# A nanobody against holo-[acyl-carrier-protein] synthase

The target was holo-[acyl-carrier-protein] synthase from Geotalea daltonii.

Target sequence: MIYGTGVDIVDISRFQRFVSENNTSLLQRVFTPRELEYCSGKKHSAQHFALRFAAKEAFLKALGTGLRGGVSWQHMEIVNDRLGKPEMLLTGKAGELFAEAGLQKIFLSLSHDGNMAVAMLVLEK

Starting nanobody, numbered sequentially along the chain: QLQLVESGGGLVQAGGSMRLSCAASRNVIFRFLGWHRQAPGKQRELVAKIVDDDIYYADSVKGRFTISRDNTKNTVYLQMNSLKVEDTAVYYCAAYPSKENTWYWGQGTQVTVSS

Predicted complex (target, then binder):
């Protein structure tokens, strides 16, 4: 049973500025240490950051709560499997809300073209 | 279906030690294994996690708690040393198997630290 869906589109140049201006405070607020290490090691780091930001926004839209009630960016972490497929891991308040809603499954798809990153996410009960 | 069975909770005096166990009912590869806790009136918070082979701890437990796993028993452990009254909470095991897109949570085990 589908509980909710979310999609978000992000302009990659937004993150190009954060990376080029060394705005580590903002990046550290939005991304986990593991995500920071992964994305910063990539040639196209801004694109990888933008895709993860879009994924987190898509999750919040699918859940319908936003960052209210103690939900933090740090509660969401995108990781890749050995084939490069992205998955979203939940901790903290985001994990709590997910469990309380009786949700079990998260399906995530990421794509980019030109200067745009998009994430689509489905929550299933 | 995956079932998580938590054990090892109970009453302990401050300064003491306790070990929690969480056994999984199937032999699968886990992307995430971890422990959360929820004290009365507070949000559920991460205590410790293993993501693939990387281990992370909340600052409040670093140096006192150790997460480990035994893949032959499909079990994750939380060794809690130098316990404080503020560690009193319900502790929840959480697991996310690879390739299943599914989260599993245990029912929780109460840990009570008395002064």
């Amino acid at each position: 049973m589908i509980y909710g869906t979310g999609v978000d589109i992000v302009d990659i140049s937004r993150f190009q500025r954060f990376v080029s201006e060394n705005n580590t405070s903002l990046l550290q607020r939005v991304f986990t240490p593991r995500e920071l290490e992964y994305c910063s090691g990539k040639k196209h780091s801004a694109q990888h950051f933008a895709l993860r930001f879009a994924a987190k926004e898509a999750f919040l839209k699918a859940l319908g709560t936003g960052l209210r009630g103690g939900v933090s960016w740090q509660h969401m972490e995108i990781v890749n499997d050995r084939l490069g497929k992205p998955e979203m891991l939940l901790t903290g308040k985001a994990g709590e809300l997910f469990a309380e809603a009786g949700l079990q499954k998260i399906f995530l798809s990421l794509s980019h073209d030109g200067n745009m990153a998009v994430a689509m996410l489905v929550l299933e009960k | 279906q995956l079932q998580l069975v938590e054990s090892g909770g109970g009453l302990v005096q401050a300064g003491g030690s306790m070990r929690l166990s969480c056994a999984a009912s199937r032999n699968v590869i886990f992307r995430f294994l971890g422990w959360h806790r929820q004290a009365p009136g507070k949000q559920r918070e991460l205590v410790a996690k293993i993501v693939d082979d990387d281990i992370y701890y909340a600052d409040s437990v670093k140096g006192r708690f150790t997460i480990s796993r035994d893949n032959t028993k499909n079990t994750v452990y939380l060794q809690m040393n130098s316990l404080k009254v503020e560690d009193t909470a319900v502790y929840y095991c959480a697991a996310y198997p690879s390739k299943e897109n599914t989260w599993y949570w245990g029912q929780g085990t109460q840990v009570t630290v008395s002064s």

All structures and changes in binding described here were predicted by computer, and none was measured.

## Round 1: Y56E

Tyr56, in the binder's CDR2, only grazed the target's Arg34 before it was changed to glutamate. The predicted effect of Y56E on binding was strongly favorable, and the variant became the parent, the design on which further mutations were made.

Glu56 also made only marginal contact with Arg34, which now lay near the binder's like-charged Lys49. The gain may have been electrostatic, since a carboxylate can complement a nearby arginine without pairing closely.

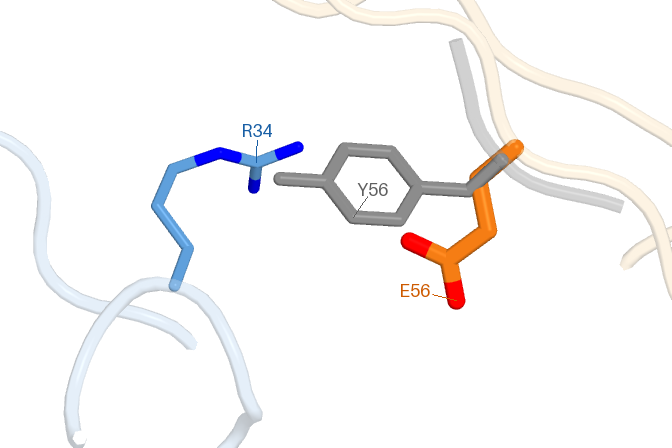
Y56E beside target Arg34, with the old side chain in gray, the new one in orange and the target's residue in blue. Each close-up shows one of several predicted models, with close polar atoms joined by dashes; some don't hold up in repeat predictions, and the text doesn't count them.

## Round 2: F32Y

Phe32 of the binder's CDR1, which rested against target Leu89 and Thr91, was changed to tyrosine. On the computed evidence, F32Y was a large loss for binding, and the parent was kept.

The variant could not be placed reliably on the target. The added hydroxyl may have crowded a snug site or been buried without a hydrogen-bond partner.

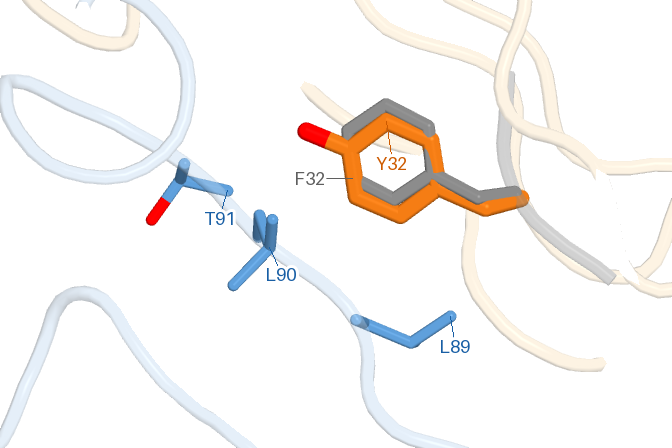
F32Y superimposed on the parent's pose, with target Leu89, Leu90 and Thr91.

## Round 3: T102S

T102S removed a methyl group from Thr102 in CDR3, a residue that lay against target Gln104 and hydrogen-bonded to target Lys105. The binder with T102S was predicted to underperform the parent by a wide margin.

Ser102 kept the hydrogen bond but lost the packing on Gln104. Threonine's branched shape probably supplied that fit, and may also have steadied the extended backbone.

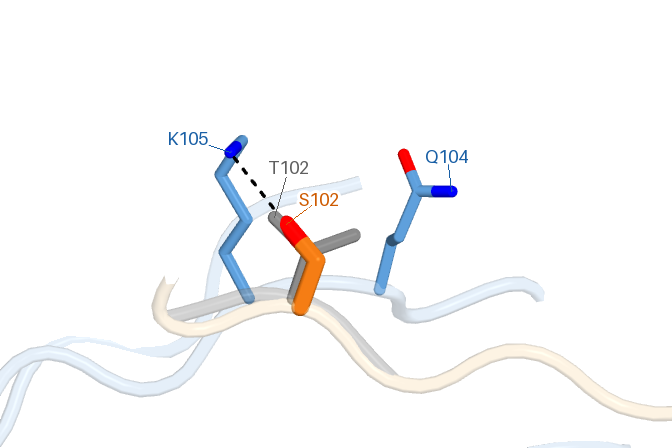
T102S with target Gln104 and Lys105.

## Round 4: R31N

Arg31 in CDR1 lay across target Val79 and Leu89 and formed a salt bridge with target Glu87. It was replaced by asparagine. Relative to the parent, R31N made the nanobody a much poorer predicted binder.

No dependable model of the complex emerged. A short, neutral amide presumably could replace neither the ion pair nor the packing of arginine's long stem.

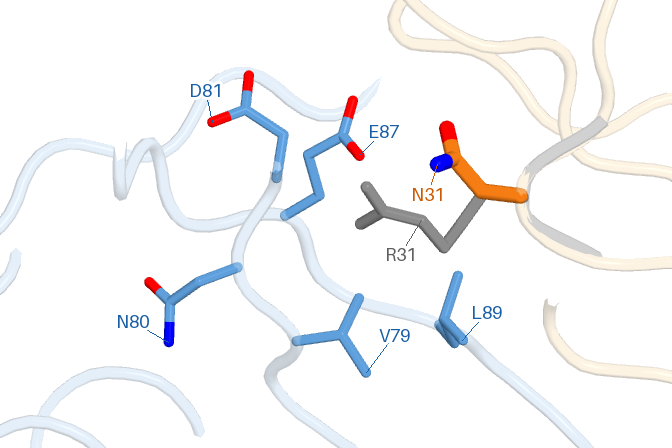
R31N overlaid on the parent's pose, with target Val79, Asn80, Asp81, Glu87 and Leu89.

## Round 5: K49R

Lys49 in CDR2 was exchanged for arginine. It had paired with target Glu77 in the starting design, but in the parent it sat near target Arg34. The modelled effect of K49R on binding was severely detrimental.

The binding geometry was left uncertain. Because the charge was conserved, the greater bulk or different shape of the guanidinium group was a plausible cause.

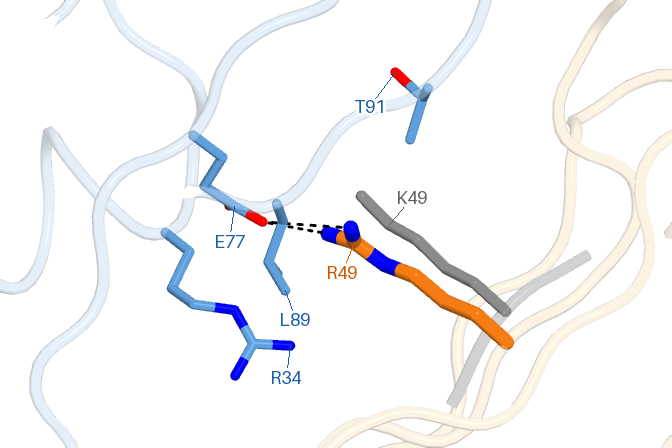
K49R with target Arg34, Glu77, Leu89 and Thr91.

## Round 6: Y96L

Leucine replaced Tyr96 in CDR3, which leaned on target Glu87 and Leu89. Judged by the prediction, Y96L was a heavy loss for binding.

The variant found no convincing placement. Leucine remained hydrophobic, but it may have lacked the reach, flat face or polar tip that suited tyrosine to this mixed surface.

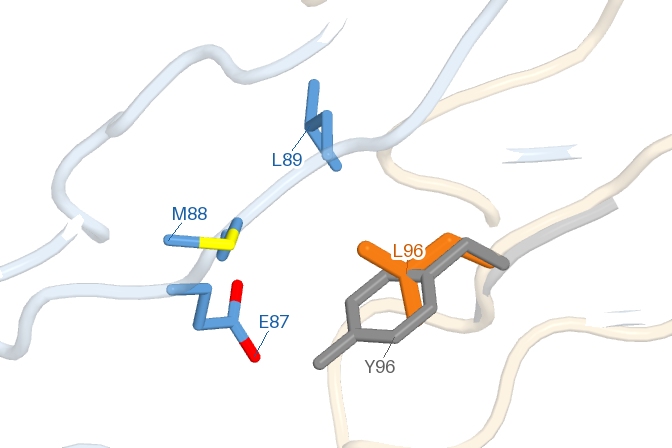
Y96L set onto the parent's pose, with target Glu87, Met88 and Leu89.

## Round 7: W103L

Trp103 in CDR3 nestled against target Leu89, Leu90 and Phe98, while its backbone hydrogen-bonded to that of target Gln104. It was changed to leucine. The binder with W103L was computed to fall far short of the parent.

Its position on the target could not be established. The smaller side chain probably left much of this hydrophobic patch uncovered.

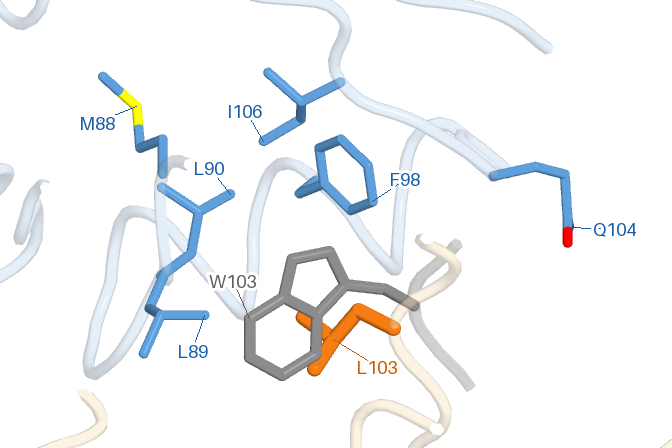
W103L with target Met88, Leu89, Leu90, Phe98, Gln104 and Ile106.

## Round 8: F32L

F32L put an aliphatic side chain in place of the binder's Phe32 ring, which contacted target Leu89 and Thr91. Compared with the parent, the variant was expected to be a far poorer binder.

No trustworthy pose was obtained. Together with F32Y, this suggested that the site depended on phenylalanine's particular shape, with neither aromaticity nor hydrophobicity sufficient alone.

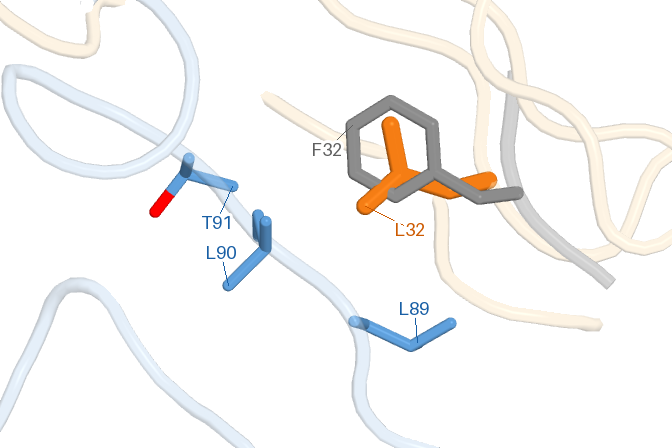
F32L with target Leu89, Leu90 and Thr91.

## Round 9: K99A

Lys99 in CDR3, which just brushed target Glu87, was trimmed to alanine. The predicted effect of K99A on binding was favorable, and it joined Y56E in the parent.

Ala99 made no persistent contact with the target, so no new interaction explained the gain. In the starting design Lys99 had lain near target Arg82, and removing its charge may have relieved some remaining repulsion.

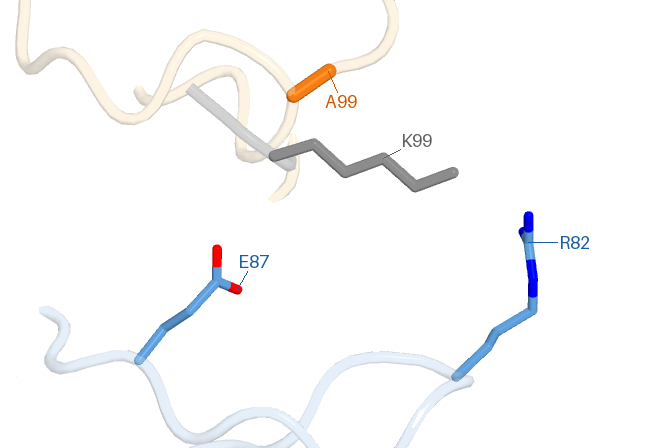
K99A with target Arg82 and Glu87.

## Round 10: W103Y

Tyrosine was substituted for the binder's Trp103, which still covered target Leu89, Leu90 and Phe98 and shared a backbone hydrogen bond with target Gln104. As modelled, W103Y amounted to a major loss for binding.

Tyr103 retained the backbone bond and the packing on Leu89 and Phe98, and it hydrogen-bonded to the target backbone at Met88, Leu89 and Leu90. The binder's Gln43 also came to rest on target Gly70. However, packing on Leu90 disappeared, as did the contact of binder Arg31 with Leu89 and the hydrogen bonds from binder Glu100 and Thr102 to target Lys105. The new polar contacts apparently could not repay the poorer fit of the ring and surrounding loop.

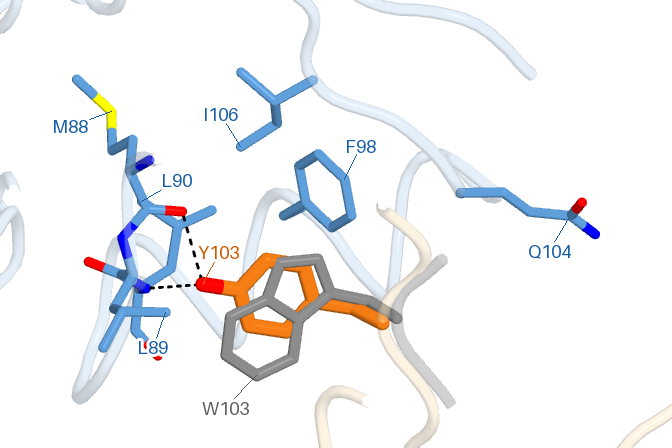
W103Y with target Met88, Leu89, Leu90, Phe98, Gln104 and Ile106.

## Round 11: Y96H

Histidine replaced the binder's Tyr96, which in this parent hydrogen-bonded to target Glu87 as well as packing against it and Leu89. The binder with Y96H was predicted to trail the parent badly.

His96 scarcely reached Glu87 and no longer lay on Leu89. Binder Arg31 gained contact with target Asp81, but hydrogen bonds from binder Gln43 to target Gly70 and from binder Glu100 to target Lys105 were lost. Like leucine, histidine seemed too short to do tyrosine's work.

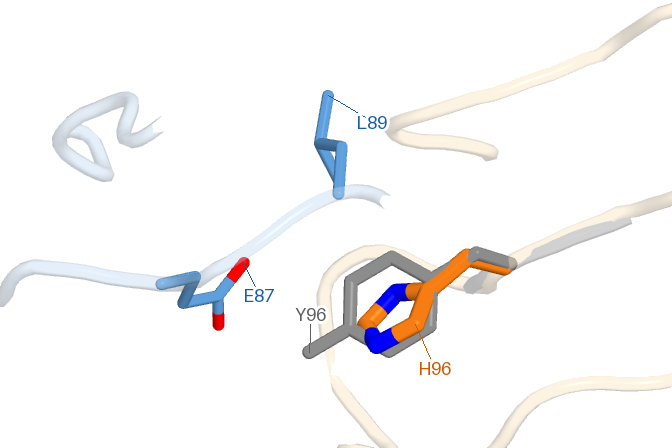
Y96H with target Glu87 and Leu89.

## Round 12: R31M

The binder's Arg31 was changed to methionine. It had touched target Val79 and Leu89, paired with Glu87 and hydrogen-bonded to the backbone of Asn80. Relative to the parent, R31M gave a much weaker predicted binder.

The complex could not be modelled with confidence. Methionine preserved much of the nonpolar stem, so this result and R31N both pointed to a need for the charged, hydrogen-bonding tip.

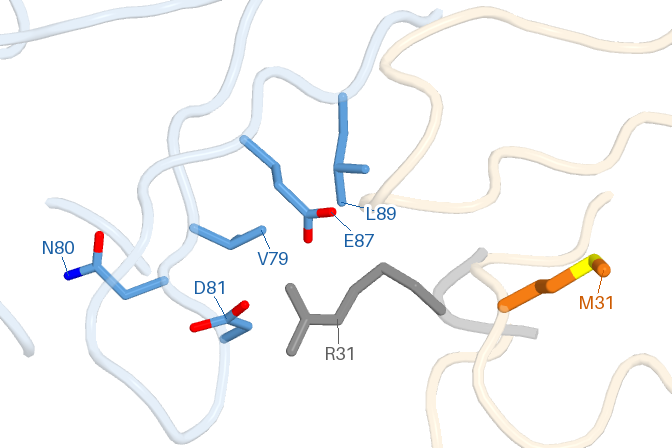
R31M superimposed on the parent's pose, with target Val79, Asn80, Asp81, Glu87 and Leu89.

## Round 13: S98N

Ser98 in CDR3, in glancing contact with target Glu87, was enlarged to asparagine. The computed effect of S98N on binding was strongly detrimental.

Asn98 engaged Glu87 no more firmly. Binder Asn101 and Thr102 gained packing on target Phe107 and Lys105, respectively, while hydrogen bonds from binder Glu100 to Lys105 and from Asn101 to the backbone of target Ile106 vanished. The larger residue may have shifted the loop along the target strand.

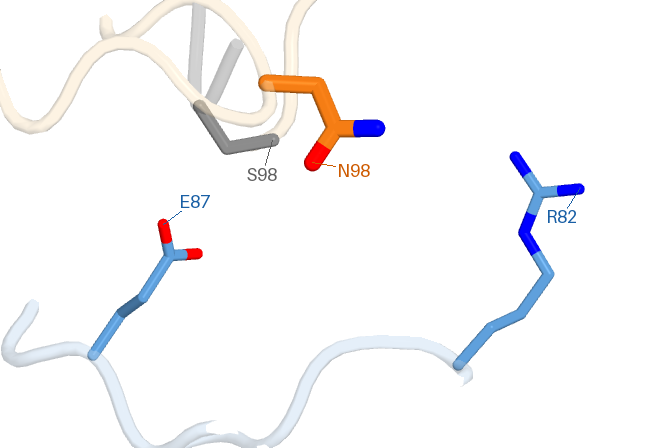
S98N with target Arg82 and Glu87.

## Round 14: E100R

E100R reversed the charge of Glu100 in CDR3, which hydrogen-bonded to target Lys105 through its backbone. By the prediction, the mutation was a steep loss for binding.

No reliable pose resulted, and the old contact did not explain why, since arginine has the same backbone. Repulsion from Lys105 or an altered loop conformation may have contributed.

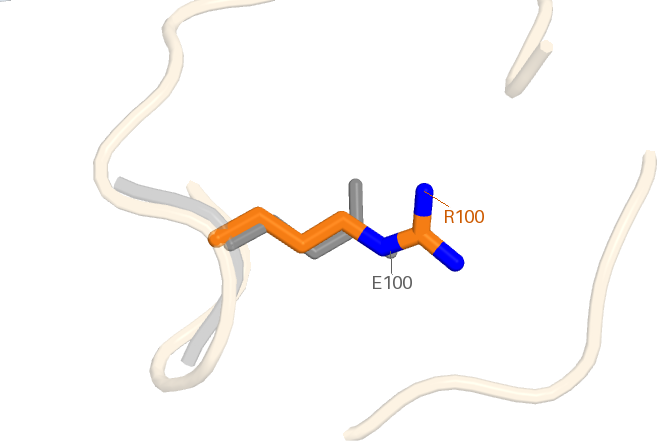
E100R, with no target residue near enough to be drawn.

## Round 15: K49L

K49L removed the charge of the binder's Lys49, which still lay close to target Arg34. The binder with K49L was expected to underperform the parent greatly.

Its placement was uncertain, and removing an apparent repulsion had brought no net benefit. With arginine also disfavored, the position seemed to call for a slender, charged side chain, perhaps because of target Glu77 nearby.

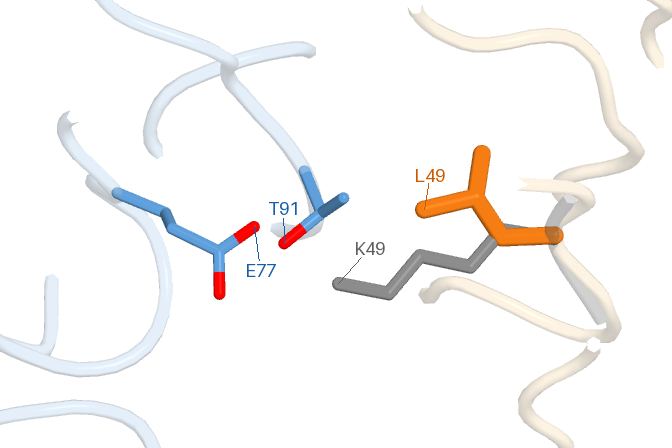
K49L overlaid on the parent's pose, with target Glu77 and Thr91.

## Round 16: P97S

Pro97 in CDR3, which had no lasting contact with the target, was changed to serine. Relative to the parent, P97S made the nanobody a better predicted binder, and it was carried forward with Y56E and K99A.

Ser97 likewise stayed clear of the target. However, its neighbor Ser98 gained a hydrogen bond to target Glu87, and binder Trp103 settled against target Gln104, although binder Arg31 lost its packing on target Leu89. Releasing proline's backbone constraint probably allowed the loop to seat more closely.

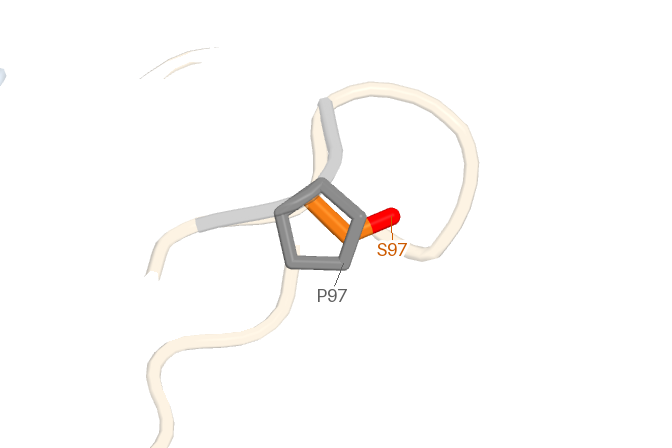
P97S, with no target residue within drawing range.

## Round 17: F32V

Valine replaced the binder's Phe32, which still spanned target Leu89 and Thr91. The predicted effect of F32V on binding was highly detrimental.

Val32 reached only Leu89. Binder Lys49 regained its salt bridge with target Glu77, but binder His36 lost its hydrogen bond to the backbone of target Gly92, and binder Trp103 came away from target Leu90. This suggested that the phenyl ring also helped position the surrounding interface.

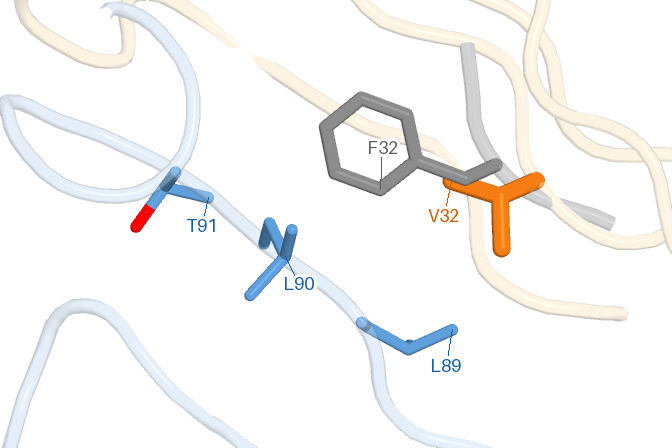
F32V with target Leu89, Leu90 and Thr91.

## Round 18: E56D

The binder's Glu56, which by now formed a salt bridge with target Arg34, was shortened to aspartate. As far as the prediction could tell, E56D made little difference to binding, and the parent retained glutamate.

Asp56 formed the same salt bridge, suggesting that charge mattered more than length here.

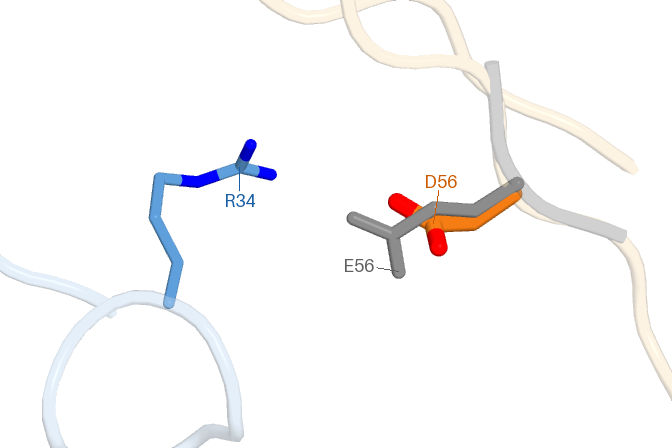
E56D with target Arg34.

## The resulting design

The best design combined Y56E, K99A and P97S. It was predicted to bind far better than the starting nanobody, and its interface was modelled with confidence.

Final sequence: QLQLVESGGGLVQAGGSMRLSCAASRNVIFRFLGWHRQAPGKQRELVAKIVDDDIEYADSVKGRFTISRDNTKNTVYLQMNSLKVEDTAVYYCAAYSSAENTWYWGQGTQVTVSS

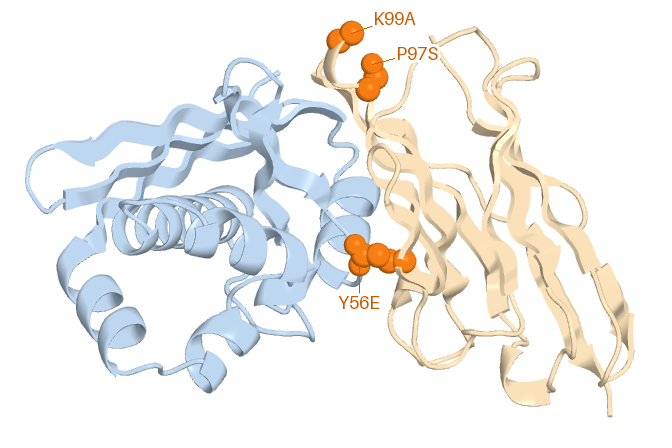
The final complex, with the target in pale blue, the binder in pale orange and the side chains that differ from the start as orange spheres.

## What the target asked of a binder

The predictions favored a closely fitted aromatic core around target Leu89. Binder Phe32 extended it to target Thr91, Tyr96 to Glu87, and Trp103 to Leu90, Phe98 and Gln104. Beside this core they favored arginine at binder position 31, paired with Glu87, a small serine at 98, and threonine at 102 against target Gln104 and Lys105. The binder's framework residues His36, Gln38, Gln43, Arg44, Leu46 and Trp105 contacted the target between Thr91 and Ala99, but their preferences went untested.

The predicted gains came from binder positions that initially had little contact. They called for an acid of either length at 56 near target Arg34, alanine in place of lysine at 99, and serine in place of proline at 97.

The predictions argued against shrinking the core aromatics, adding a hydroxyl to Phe32, neutralizing Arg31, enlarging Ser98, trimming Thr102 or reversing the charge of Glu100. They also favored keeping the binder's Lys49 despite the like charge nearby. At these positions, even conservative substitutions carried a large predicted cost.